# Reading a minibinder interface on uroporphyrin-III C-methyltransferase

The target is a protein annotated as uroporphyrin-III C-methyltransferase, or possibly one domain of it. The site is a pair of helical stretches and the loop between them, faced by a 94-residue minibinder. All structures and binding outcomes here are computational estimates, and none has been measured.

Target sequence: MGKLLWKRVYDLPEKGDGFRILADRLWPRGISKEKACISEWAKEITPSSGLRQAYHRSEIDYKTFSELYAKELVQNPCTKDFTDKIKAELKNRNVTVLYANKDVEQSHIPVLQRFIEKVLNG

Starting binder: SEDLLEEAIDLTGGGDPEALVRVLRRLRERFVRRLGSDPEFERTYERLARRVRKSKKDYSLPVVILGVGLKRGKSKEAVVKAFKRLFERVEAEQ

Each variant adds one mutation to the current lead, initially the starting binder, and is compared with that lead.

## The target's helices and connecting loop

Q: What does I9L, in binder helix 1, do to predicted affinity?

A: It is expected to reduce affinity, so I9 stays. Isoleucine only grazes target T64, E67, L68 and K71, and with leucine the binder cannot be placed reliably. Such light contacts do not explain the loss.

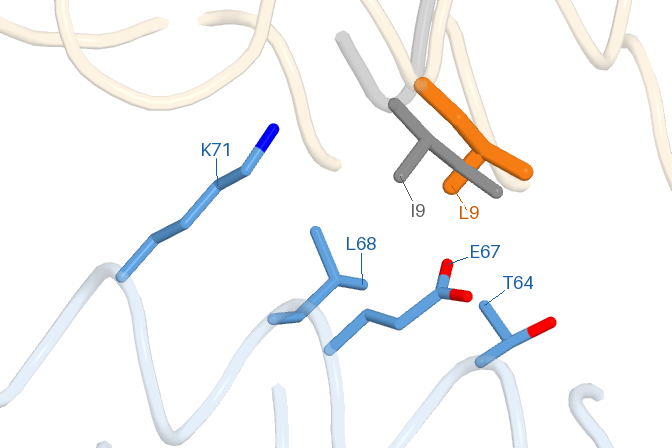
I9L beside target T64, E67, L68 and K71, with the old side chain gray, the new one orange and target residues blue. These views use one predicted model apiece and draw its polar contacts as dashes; the discussion ignores those that don't recur across predictions.

Q: How does I65V, in binder helix 4, fare?

A: This variant is a better predicted binder and becomes the current lead. Isoleucine rests against target E59, whereas valine just brushes A54, E59 and I60. Binder T12 also gains a backbone hydrogen bond to target Q75, so the smaller side chain may let the binder settle differently.

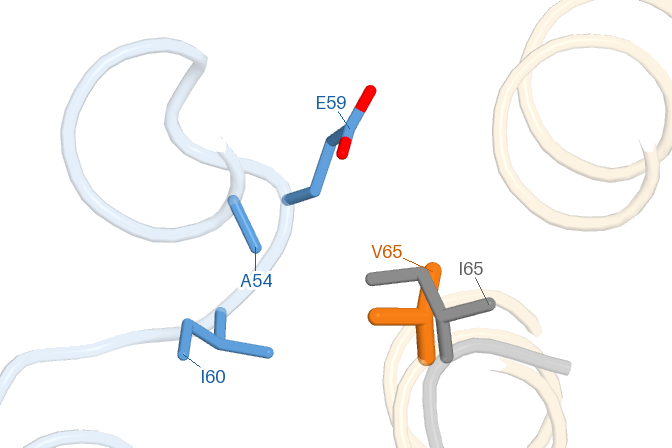
I65V with target A54, E59 and I60.

Q: What follows from K74Q, in a binder loop?

A: Predicted affinity falls sharply, and K74 is kept. Lysine hydrogen-bonds to the backbone of target S58, while glutamine finds no lasting partner. Binder V65 gains packing against target E59, but binder V64, A82 and R85 lose packing, suggesting that lysine's reach steadies a wider area.

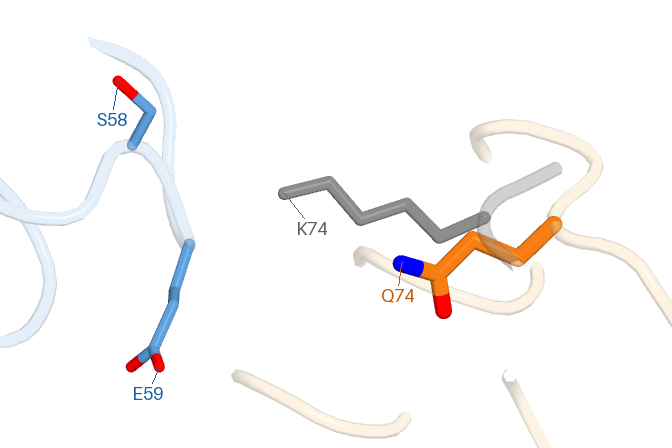
K74Q near target S58 and E59.

Q: How does L61S, in binder helix 4, compare with the current lead?

A: It is a far poorer predicted binder and is dropped. Leucine lies against target G50 and L51, while the serine variant has no dependable bound arrangement. A small polar group probably cannot cover this nonpolar patch.

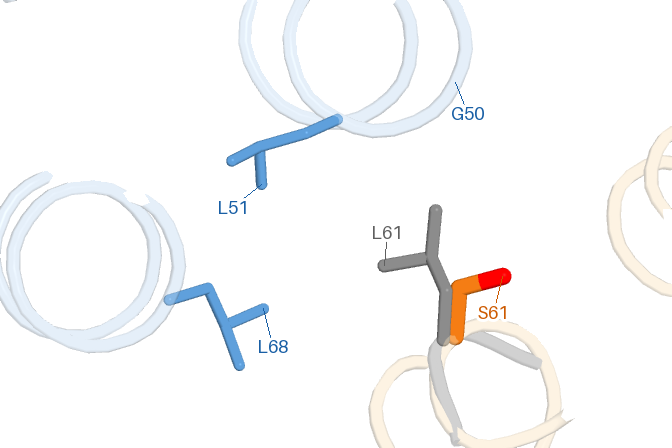
L61S overlaid on the earlier design's pose, with target G50, L51 and L68.

## Around target L68 and K71

Q: What is the effect of D10Y, in binder helix 1?

A: The mutation is expected to reduce affinity greatly, so D10 remains. Aspartate has only glancing contact with target K71. The tyrosine variant adds a backbone hydrogen bond there and packs binder I9 against target E67. However, binder T12 loses its bond to target Q75, and binder V64 its contact with target L68. Accommodating the ring may shift the interface.

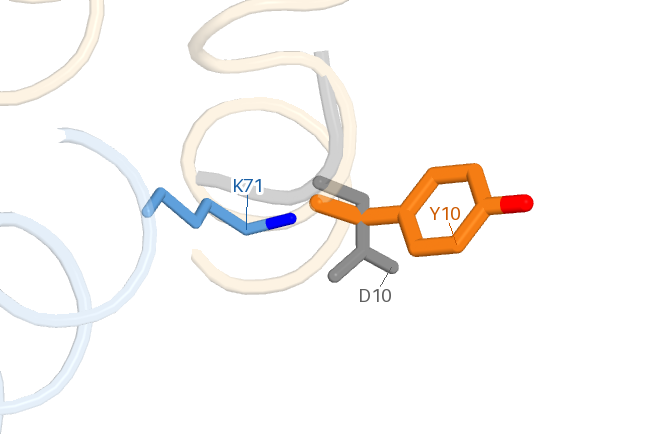
D10Y beside target K71.

Q: How does I9L fare with V65 now in the binder?

A: It gives a much poorer predicted binder and is set aside. Here isoleucine packs against target T64 and L68. Leucine keeps L68 and adds a backbone hydrogen bond to K71, while binder E93 gains a bond to target S49. The T64 contact is missing, hinting that isoleucine's branching fits this helix better.

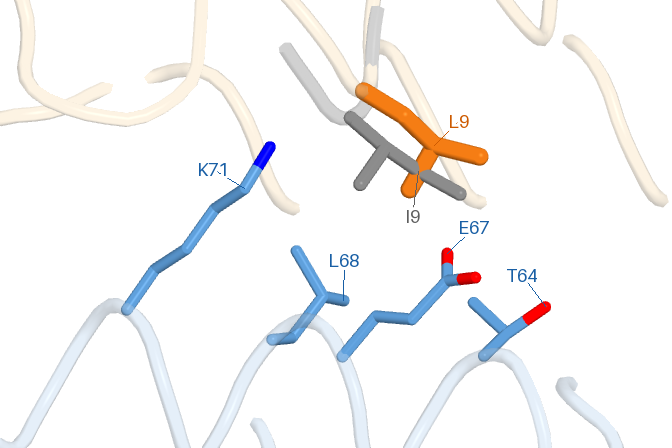
I9L with target T64, E67, L68 and K71.

Q: What happens with T12I, in the loop after binder helix 1?

A: A large drop in affinity is expected, and T12 stays. Threonine sits against target L68 and K71 and makes a backbone hydrogen bond to Q75. With isoleucine, no convincing complex emerges, perhaps because the larger side chain lacks room.

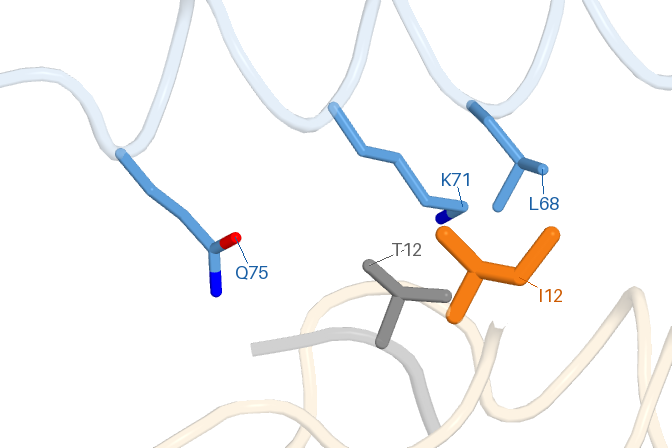
T12I near target L68, K71 and Q75.

## Around target E59 and I60

Q: What does V68I, in binder helix 4, do?

A: It is expected to reduce affinity substantially and is not carried forward. Valine contacts target I60, but isoleucine leaves the binder's placement uncertain. The extra carbon may crowd the target loop.

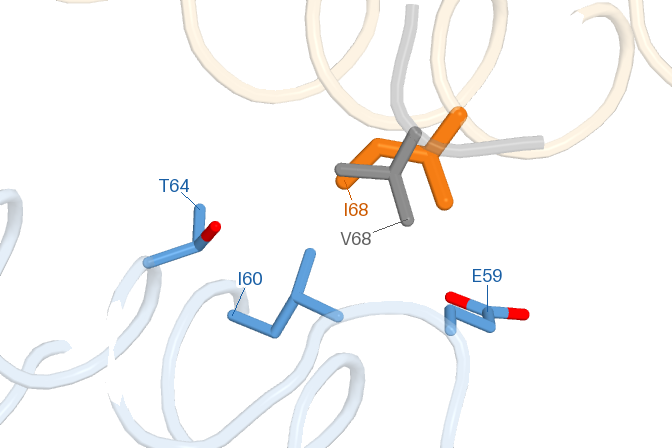
V68I with target E59, I60 and T64.

Q: How does V65Y, in the same binder helix, compare?

A: This is a far poorer predicted binder, so the current lead stands. Valine lightly touches target A54, E59 and I60, whereas tyrosine yields no trustworthy pose. Since valine also outperforms isoleucine, space here is probably limited.

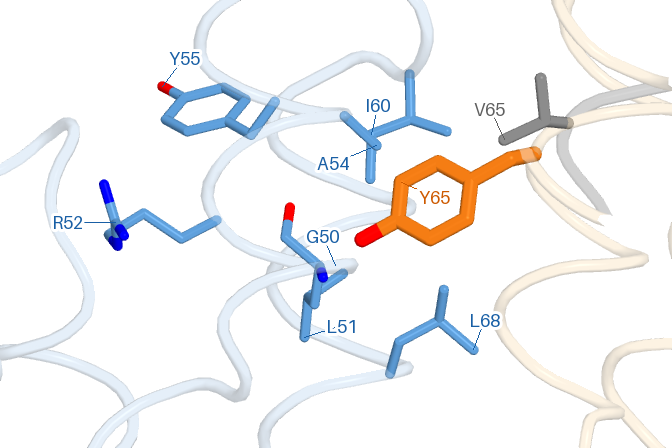
V65Y overlaid on the earlier design's pose, among target residues including L51, A54, Y55 and I60.

Q: What about V65N at that position?

A: Predicted affinity falls steeply, and V65 is retained. Asparagine is close to valine in size, yet the light contacts with target A54, E59 and I60 give way to an unresolved binding mode. The position seems to need nonpolar character as well as compactness.

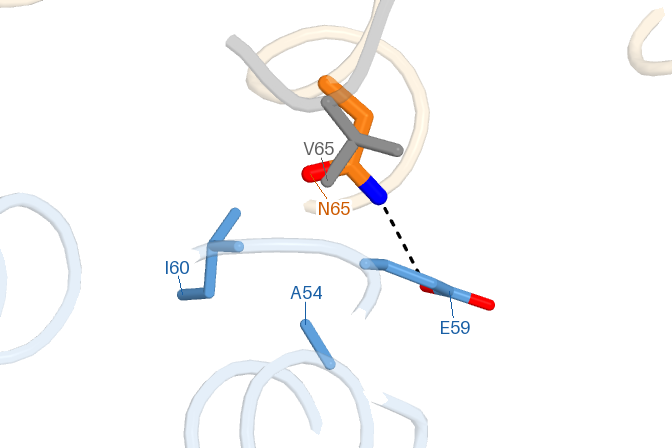
V65N beside target A54, E59 and I60.

Q: What comes of R85H, in binder helix 5?

A: The variant is a much poorer predicted binder, so R85 stays. Arginine packs against target R57 despite their like charges and forms a salt bridge with E59. Histidine, shorter and mostly neutral, keeps only the packing. The salt bridge apparently outweighs the repulsion.

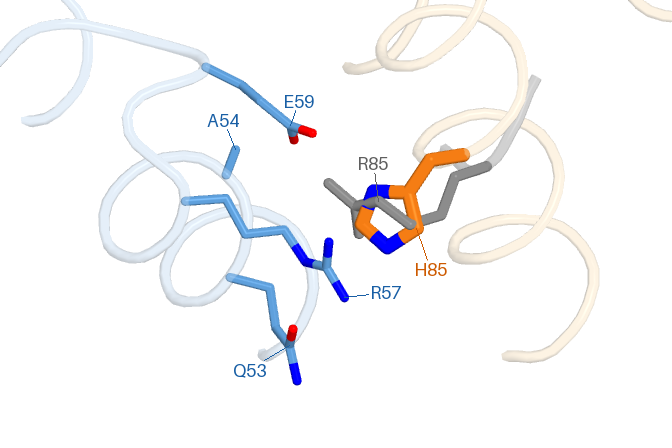
R85H with target Q53, A54, R57 and E59.

Q: How does V68S, in binder helix 4, fare?

A: It is expected to enhance affinity and joins V65 in the current lead. Serine preserves valine's contact with target I60 and adds a hydrogen bond to the backbone of E59. Binder R72 gains a bond to that backbone too. A small hydroxyl-bearing residue plausibly suits the loop's polar main chain without the crowding suspected for isoleucine.

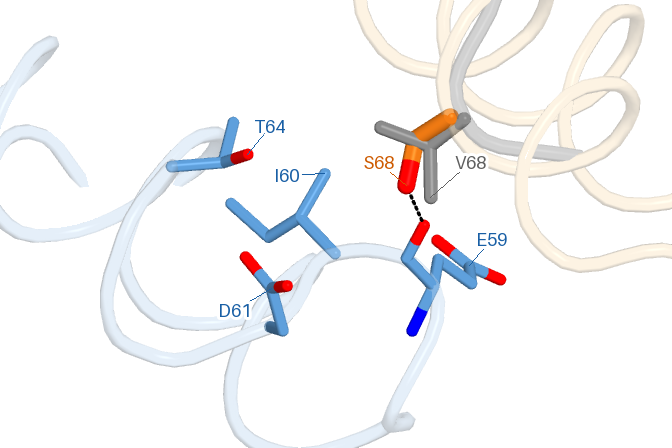
V68S near target E59, I60, D61 and T64.

## Along the target from S58 to Q75

Q: What is the effect of T12V, in the loop after binder helix 1?

A: Predicted affinity is essentially unchanged, and the current lead keeps T12. Both residues pack against target L68 and K71 and make the backbone hydrogen bond to Q75. Together with T12I, this suggests that size matters more than the hydroxyl.

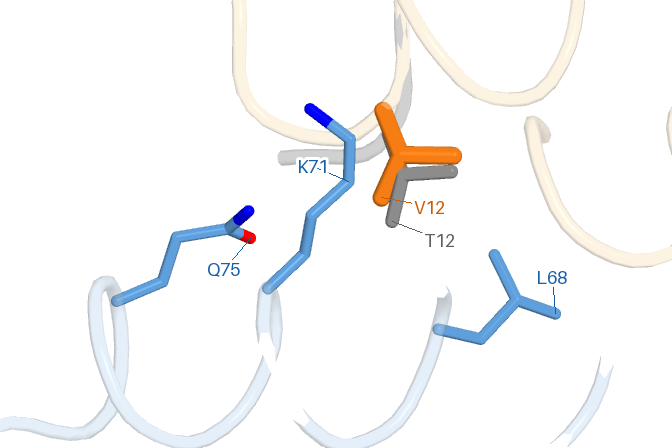
T12V with target L68, K71 and Q75.

Q: What does V64A, in binder helix 4, do?

A: It is expected to reduce affinity markedly, so V64 remains. Valine meets target L68, while the alanine variant has no well-defined docking position. A lone methyl group is probably too short to maintain that hydrophobic contact.

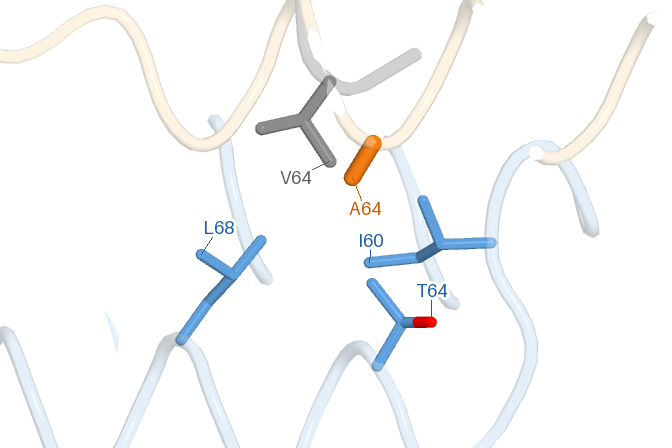
V64A beside target I60, T64 and L68.

Q: How does E6Q, in binder helix 1, compare?

A: The result is a better predicted binder, which becomes the current lead. Glutamate forms a salt bridge with target K63 but lies near the negative E67. Glutamine gives up the bridge and hydrogen-bonds to E67. Trading repulsion for a bond likely helps, even though binder D10 now sits near that same negative charge.

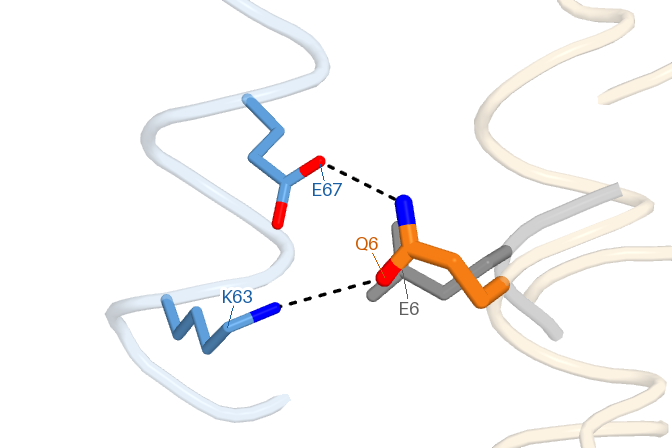
E6Q with target K63 and E67.

Q: What follows from Q6K at the same position?

A: Lower affinity is expected, and Q6 is kept. Lysine could in principle pair with target E67, but it loses glutamine's hydrogen bond and makes no stable contact. Binder I9 also loses its packing against E67, and binder D10 is no longer close to it. Repulsion from target K63 may contribute.

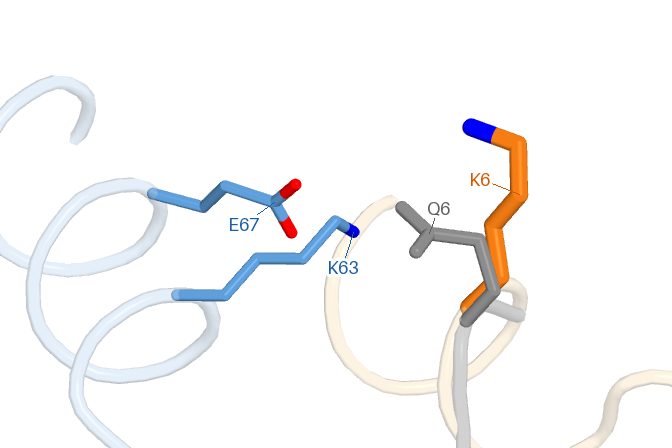
Q6K near target K63 and E67.

Q: What happens with R72Q, in binder helix 4?

A: Predicted binding is about the same, so R72 stays. Arginine hydrogen-bonds to the backbones of target S58 and E59, and glutamine retains the E59 bond. Neither the positive charge nor the S58 bond appears essential at this position.

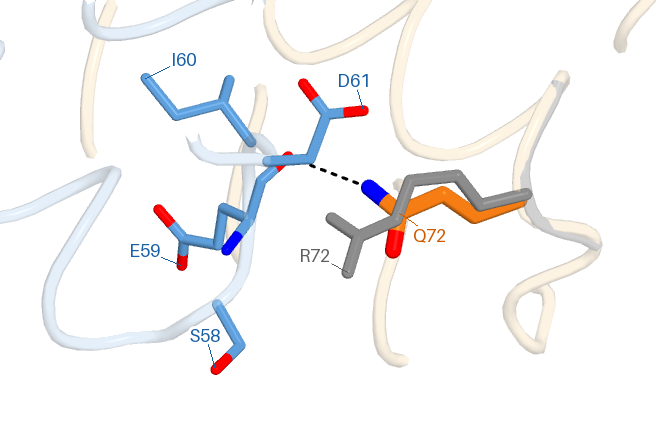
R72Q beside target S58, E59, I60 and D61.

## The whole interface

The best design in the series carries E6Q, I65V and V68S. It is a far better predicted binder than the start, and its interface is modelled with confidence.

Final binder: SEDLLQEAIDLTGGGDPEALVRVLRRLRERFVRRLGSDPEFERTYERLARRVRKSKKDYSLPVVVLGSGLKRGKSKEAVVKAFKRLFERVEAEQ

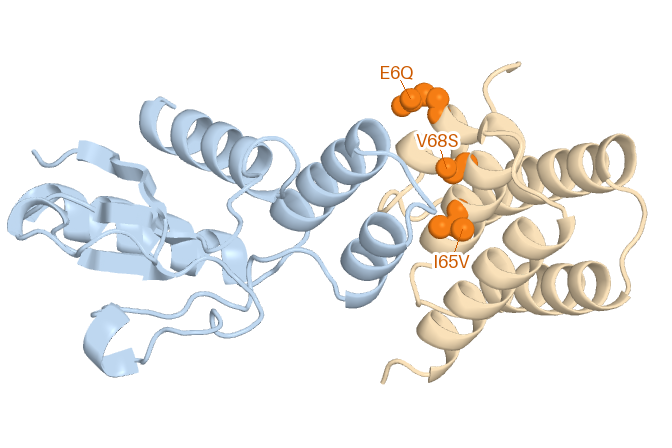
The final complex, with the target pale blue, the binder pale orange and the side chains that differ from the start as orange spheres.

Against the target's helices, the predictions favor closely sized, mostly nonpolar side chains. Binder I9 and V64, with threonine or valine at position 12, gather around target L68, while binder L61 covers target G50. Binder position 65 does best with compact valine, although its direct contact is minimal.

Along the target's loop, they favor polar partners: binder S68 and K74 bonding to the backbone, arginine or glutamine at 72 doing likewise, and R85 pairing with target E59. Near the opposite charges of target K63 and E67, neutral glutamine is preferred at binder position 6 over glutamate or lysine.

The binder changes they disfavor are added bulk at 10, 12, 65 or 68, leucine at 9, asparagine at 65, trimming the hydrophobic side chains at 61 or 64, and replacing the long basic residues at 74 or 85 with shorter, uncharged ones.